Our target is a thioredoxin domain-containing protein from the Parcubacteria group, and the sequence we use may be just one domain of it. The site spans its C-terminal helix and the neighbouring strands and loops, where hydrophobic and charged side chains lie close together.

The target sequence is: MTIMKIIKFTALWCADCIVMRKTWVEISETFPQLEIEEYDFDEHEDVLKNYDVKKVPLTIFLDAEGNEVLRLEGMQNKKDLMEIIEQNLK

The binder, a nanobody, starts as: QVQLVESGGGLVQAGGSLRLSCAASRSIAIILDMGWYRQAPGKQRELVADITLFGRTDYADSVKGRFTIARDNAKNTAYLQMNSLKPEDTAVYYCNALYTSGSRGELWGQGTQVTVSS

Co-folded model of the target and the binder:
């Protein structure tokens, strides 16, 4: 049973996306039940259009009903991402 | 620097309605919880309503069924719809927000007067 979902958009040419890989590993290890979907910016035209993705990295938070709660463009630090995830645990 | 911009107060007759707004301006911080507190003369500040980032709400018993809090996360804005107003609701209403920007912080608005005449 998923309380929330994260959708992230990345690309192999995206330096900031590469820097964030360690952050996402740590988040996944801290919250192993968290549903995280990743889409490559160059490979998923329909998904990109559906979420109006213009740039990477992009992180989208959905609630349990699939509604968009927050979208974050660009680099994000781990503590901020962890605070958002913990907001859903309230 | 992050600031809260409040609007929507004023004078209204009992039984009337007002809608307060509170927006975080020019913020790179991520806004978490948002809400309102109120303070009447000679009384302590009390929680009126709050709402989490994911939409969970909490209300003071005195306003349940009359007040509704909502938020628009894209605009970092919260709204307090105040219906069936009573003279006892007269107070300064302060917007409050929790945020994160590497660490947690808290913001307070300047306050908005709400006056309910009988």

Every structure and every effect on binding here comes from computer prediction, with nothing measured. Numbering runs sequentially along each chain, without an antibody scheme. Mutations are always in the binder, and the residues they contact are the target's. Each mutant is built on, and compared with, the best design so far, the incumbent.

We begin with p.Asp33His, p.Phe54Val, p.Thr100Asn and p.Arg104His. In CDR1, Asp33 hydrogen-bonds to Gln87 and pairs with Lys90. In CDR2, Phe54 nestles among Met4, Asp63, Val69, Ile84, Gln87 and Asn88. In CDR3, Thr100 hydrogen-bonds to Asp80, and Arg104 forms a salt bridge with Glu83. The mutant underperforms badly in silico and has no reliable pose. Valine may underfill the ring's pocket, though any of these mutations could contribute.

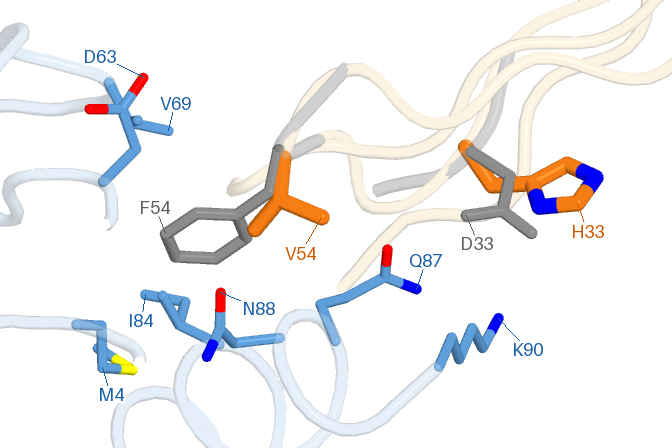
Here are p.Phe54Val and p.Asp33His, overlaid on the earlier pose near Val69, Gln87 and Lys90, with old side chains gray, new ones orange and target residues blue. Each close-up shows one of several predicted models, with close polar atoms joined by dashes; the text goes by what most predictions agree on, which may be fewer bonds.

Next come p.Asp33Gly, p.Phe54Trp, p.Ser101Glu and p.Gly102Thr. Besides the Gln87 bond and the pocket, these involve Ser101, which grazes Asp80, and Gly102, whose backbone bonds to Lys79 and Asp80. The predicted loss is large, with no trustworthy placement. Perhaps the CDR3 loop needs glycine's flexibility.

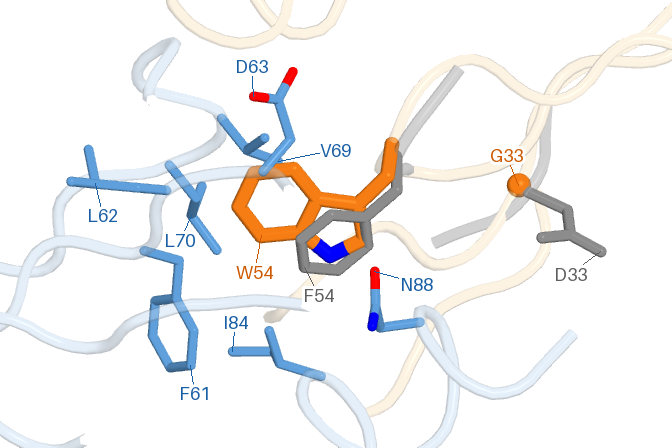
We see p.Phe54Trp and p.Asp33Gly on the earlier pose, near Phe61, Val69 and Ile84.

Now take p.Asp33Phe, p.Leu53Ile, p.Phe54Ile and p.Gly102Leu. The newcomer among these positions, Leu53 in CDR2, rests against Val69, Ile84 and Gln87, also bonding to Gln87 through its backbone. This set is predicted to destabilize the complex severely, leaving its geometry uncertain. Adjacent beta-branched residues may fit poorly, and Asp33's hydrogen-bonding group is gone.

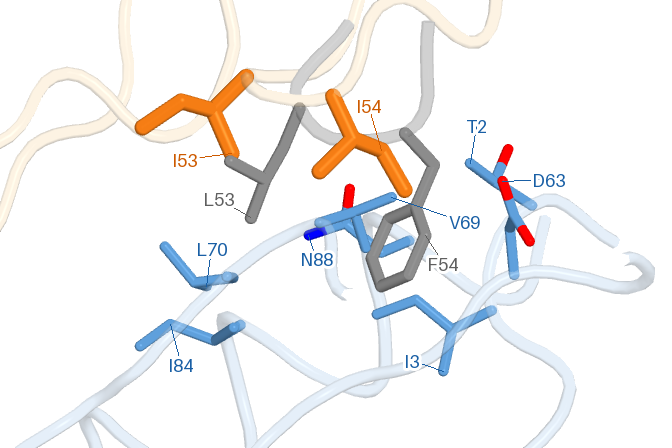
This shows p.Phe54Ile and p.Leu53Ile near Val69, Leu70 and Ile84.

Consider p.Asp33Thr, p.Thr52Lys, p.Ser101Asp and p.Ser103Gly. Asp33 engages Gln87 and Lys90, which Thr52 in CDR2 only brushes. Ser101 skims Asp80, and Ser103 has no steady partner. The mutant outperforms in silico, and all four mutations enter the incumbent. Thr33 keeps the Gln87 hydrogen bond without the salt bridge, Lys52 lies against Gln87, and Gly103 grazes Lys79 and Asp80. The binder's Leu32, in CDR1, gains packing against Ile84 and trades its packing against Gln87 for a backbone bond. A snugger fit on the helix may outweigh Asp101's like charge beside Asp80, but no mutation can be credited alone.

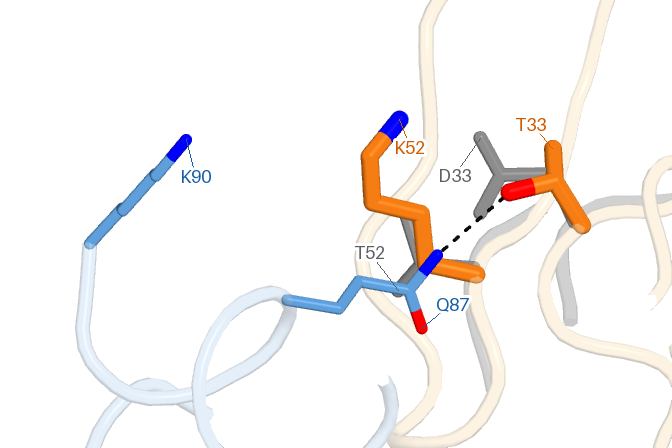
The view covers p.Asp33Thr and p.Thr52Lys beside Gln87 and Lys90.

We then pair p.Phe54Tyr with p.Thr100Lys. Phe54 now contacts Met4, Phe61, Asp63, Val69 and Asn88, while Thr100 lies against Asp80 and Glu83. A steep predicted loss follows, without a dependable pose. Tyrosine's hydroxyl may lack a partner, or lysine may be too long despite the acidic surroundings.

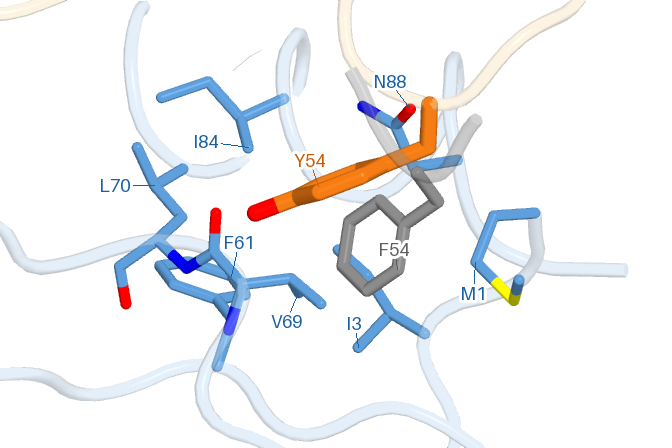
Here p.Phe54Tyr appears near Phe61, Val69 and Asn88.

Another mutant carries p.Leu32Phe, p.Asp101Tyr, p.Gly102Asp and p.Arg104Gly. Leu32 leans on Glu83 and Ile84, Asp101 and Gly102 face Asp80, and Arg104 pairs with Glu83. It heavily underperforms in silico, and its placement is unresolved. Removing a salt bridge while adding bulk against the helix could explain that.

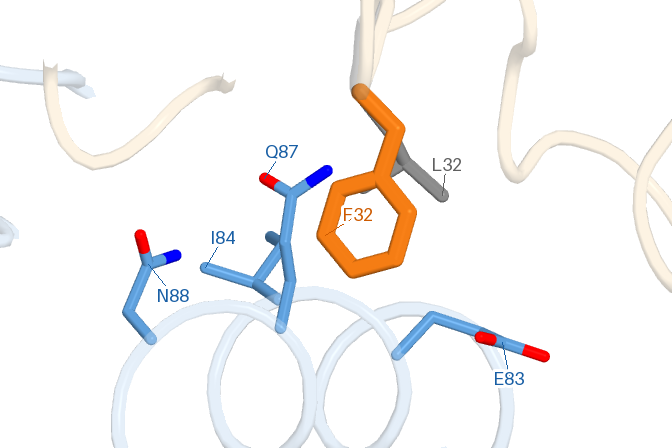
On the earlier pose, p.Leu32Phe is shown by Glu83, Ile84 and Gln87.

With p.Ile30Arg and p.Thr100Ile, we alter a CDR1 residue touching Leu72, Asp80 and Ile84, along with the threonine bonded to Asp80. The pair is predicted to destabilize the complex greatly, and no credible pose emerges. Arginine brings charge to a largely hydrophobic patch, and isoleucine lacks the hydroxyl; either may matter.

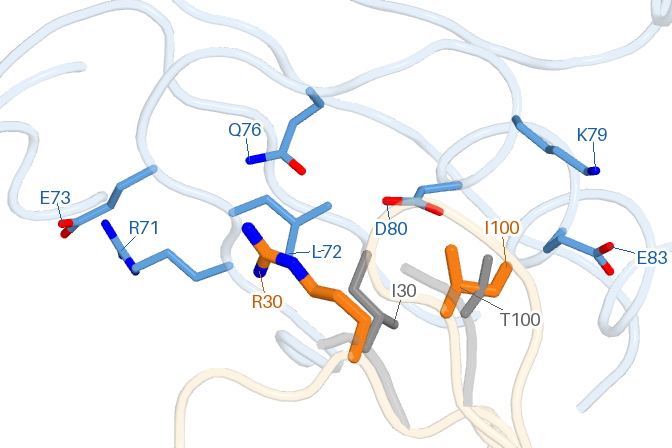
Overlaid on the earlier pose, p.Ile30Arg and p.Thr100Ile appear near Leu72, Asp80 and Glu83.

What about p.Phe54Trp with p.Asp101Tyr? Phe54 occupies the pocket by Phe61 and Val69, and Asp101 sits near Asp80. The result is a large predicted loss with no settled pose. Removing a like charge should help, so the contacts don't explain this.

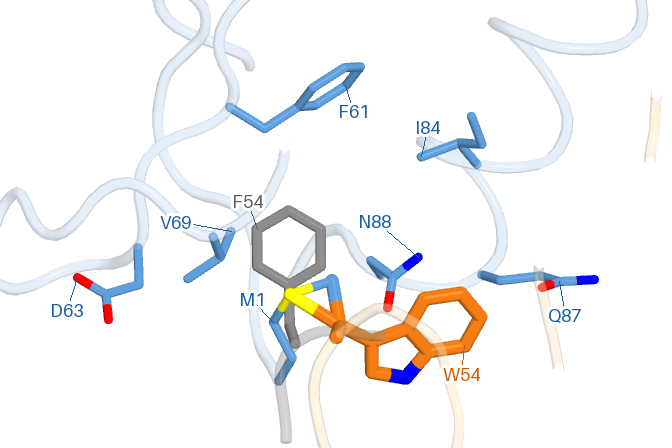
This is p.Phe54Trp among Phe61, Val69, Ile84 and Asn88.

Within CDR1, p.Ile30Asn and p.Leu32Tyr replace two aliphatic residues that both touch Ile84. The mutant underperforms by a wide margin in silico and cannot be placed reliably. Their shared patch probably prefers nonpolar side chains of moderate size.

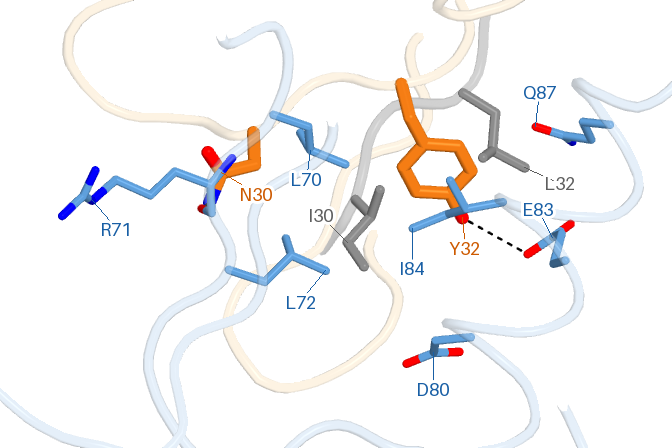
We see p.Leu32Tyr and p.Ile30Asn near Leu72, Glu83 and Ile84.

Now combine p.Leu32Arg, p.Arg56His, p.Thr100Val and p.Arg104Gln. Arg56 in CDR2 only grazes Lys90, while the others all touch Glu83. Again the predicted loss is large and the pose uncertain. Giving up both Thr100's hydroxyl and Arg104's charge may loosen CDR3's hold on the acidic residues.

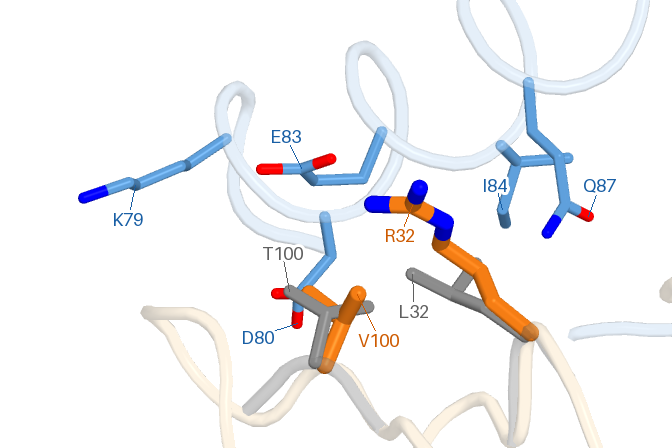
On the earlier pose, p.Leu32Arg and p.Thr100Val lie near Asp80, Glu83 and Ile84.

We move to p.Leu32Ala and p.Thr100Leu, where Leu32 covers Glu83 and Ile84 and Thr100 bonds to Asp80. This mutant underperforms in silico, though less drastically. Ala32 merely brushes Gln87, and Leu100 touches Asp80, Glu83 and Ile84 without a hydrogen bond. Ile30 also loses Asp80, and Leu53 loses Val69. Leucine's added reach apparently cannot repay those losses.

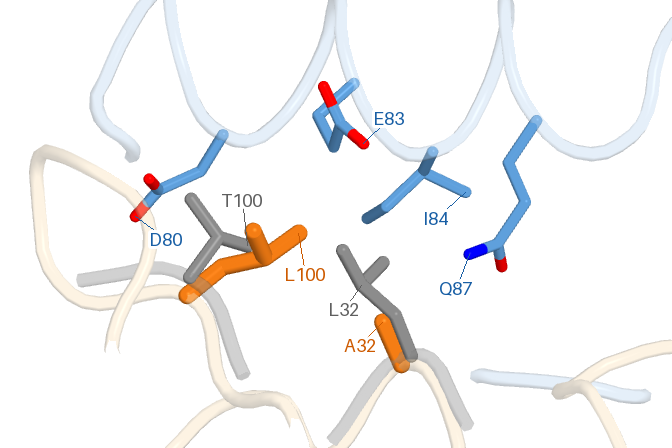
Here are p.Thr100Leu and p.Leu32Ala with Asp80, Glu83, Ile84 and Gln87.

Then come p.Leu32Val, p.Lys52Leu, p.Phe54Val and p.Arg104Met, at residues touching Ile84, Gln87, the pocket and Glu83, respectively. They are predicted to destabilize the complex sharply, with no clear pose. The valines may leave gaps, and methionine cannot form a salt bridge.

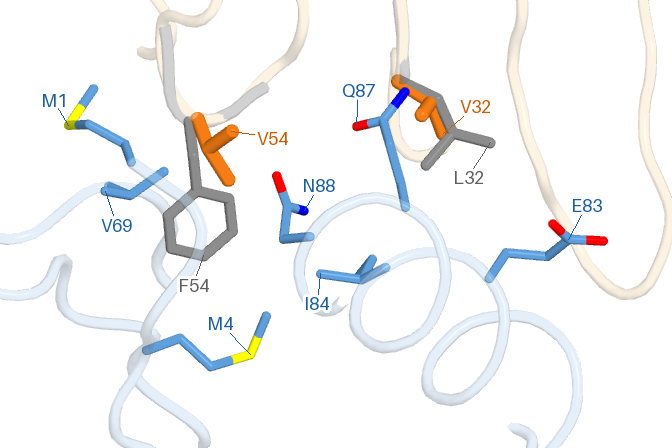
The overlay on the earlier pose shows p.Phe54Val and p.Leu32Val near Met4, Val69 and Ile84.

In p.Leu32Asp, p.Phe54Glu, p.Asp101Glu and p.Arg104Glu, the original residues face Ile84, the pocket, Asp80 and Glu83. We get a heavy predicted loss and no convincing placement. Carboxylates are likely costly both against hydrophobic surface and beside the target's own acids.

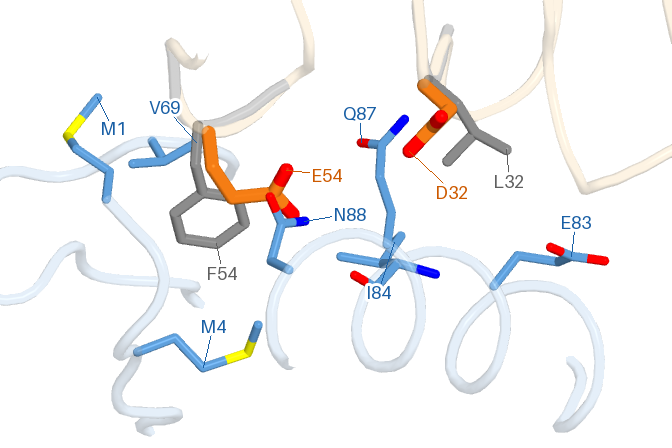
Shown on the earlier pose are p.Phe54Glu and p.Leu32Asp, near Val69, Glu83 and Ile84.

Take p.Phe54Ser and p.Asp101Asn, changing the ring by Phe61 and the acid by Asp80. In silico the mutant underperforms severely, its pose undetermined. Serine probably leaves the pocket empty, although asparagine's effect cannot be separated.

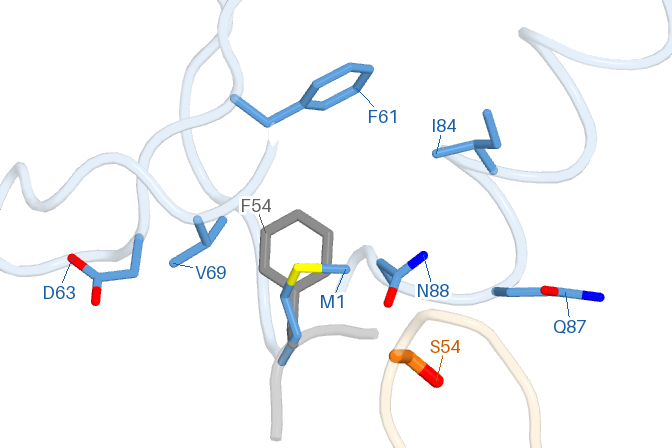
This shows p.Phe54Ser near Phe61, Asp63 and Val69.

Next are p.Ile30Asp, p.Leu53Ile, p.Gly102Tyr and p.Arg104Lys. Ile30 and Leu53 both meet Ile84, Gly102 bonds to Asp80, and Arg104 pairs with Glu83. The predicted loss is large, with no firm pose. Lysine keeps the charge, so an acid near Leu72 and Asp80, or bulk replacing glycine, seems a likelier cause.

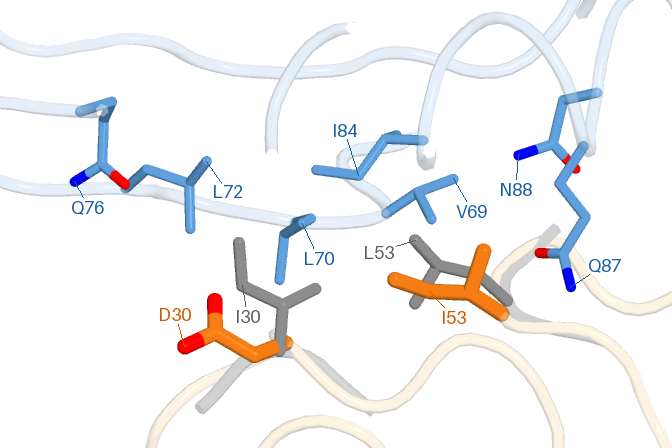
We see p.Leu53Ile and p.Ile30Asp on the earlier pose, near Val69, Leu72 and Ile84.

Now we join p.Phe54Trp and p.Arg56Phe. Phe54 sits in its pocket, and Arg56 hardly reaches Lys90. The pair is predicted to stabilize the complex and becomes the incumbent. Trp54 keeps the old contacts, adds Ile84 and Gln87, and hydrogen-bonds to Ile84's backbone, while Phe56 just skims Gln87 and Asn88. The indole plausibly helps through its broader surface and NH donor, though neither mutation is tested alone. Tryptophan also appeared in two large predicted losses, so its companions seem to matter.

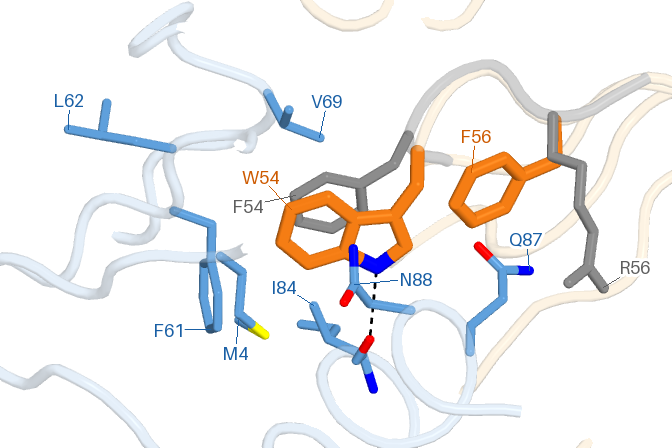
Here p.Phe54Trp and p.Arg56Phe appear near Met4, Phe61, Ile84 and Asn88.

That design is the best overall, carrying p.Asp33Thr, p.Thr52Lys, p.Phe54Trp, p.Arg56Phe, p.Ser101Asp and p.Ser103Gly. It outperforms the start in silico, with a moderately confident predicted interface.

Its sequence is: QVQLVESGGGLVQAGGSLRLSCAASRSIAIILTMGWYRQAPGKQRELVADIKLWGFTDYADSVKGRFTIARDNAKNTAYLQMNSLKPEDTAVYYCNALYTDGGRGELWGQGTQVTVSS

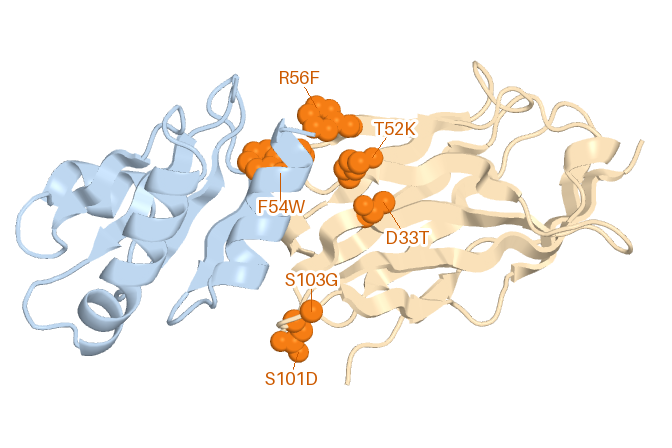
The whole final complex shows the target pale blue, the binder pale orange and side chains differing from the start as orange spheres.

So what does this target want? The predictions favor a large aromatic at binder position 54, with tryptophan filling the pocket by Met4, Phe61 and Val69, and aliphatic Ile30, Leu32 and Leu53 around the target's Ile84. They favor hydrogen bonds to Gln87 from Thr33 and the backbones of Leu32 and Leu53, while a salt bridge to Lys90 appears dispensable. In CDR3, they favor Thr100's hydroxyl and Gly102's backbone facing Asp80, and Arg104 opposite Glu83.

Because mutations always come in groups, the warnings are inferences: avoid shrinking position 54, putting charge or aromatic bulk in the CDR1 hydrophobic patch, crowding position 102, or giving up CDR3's polar contacts with the target's acids.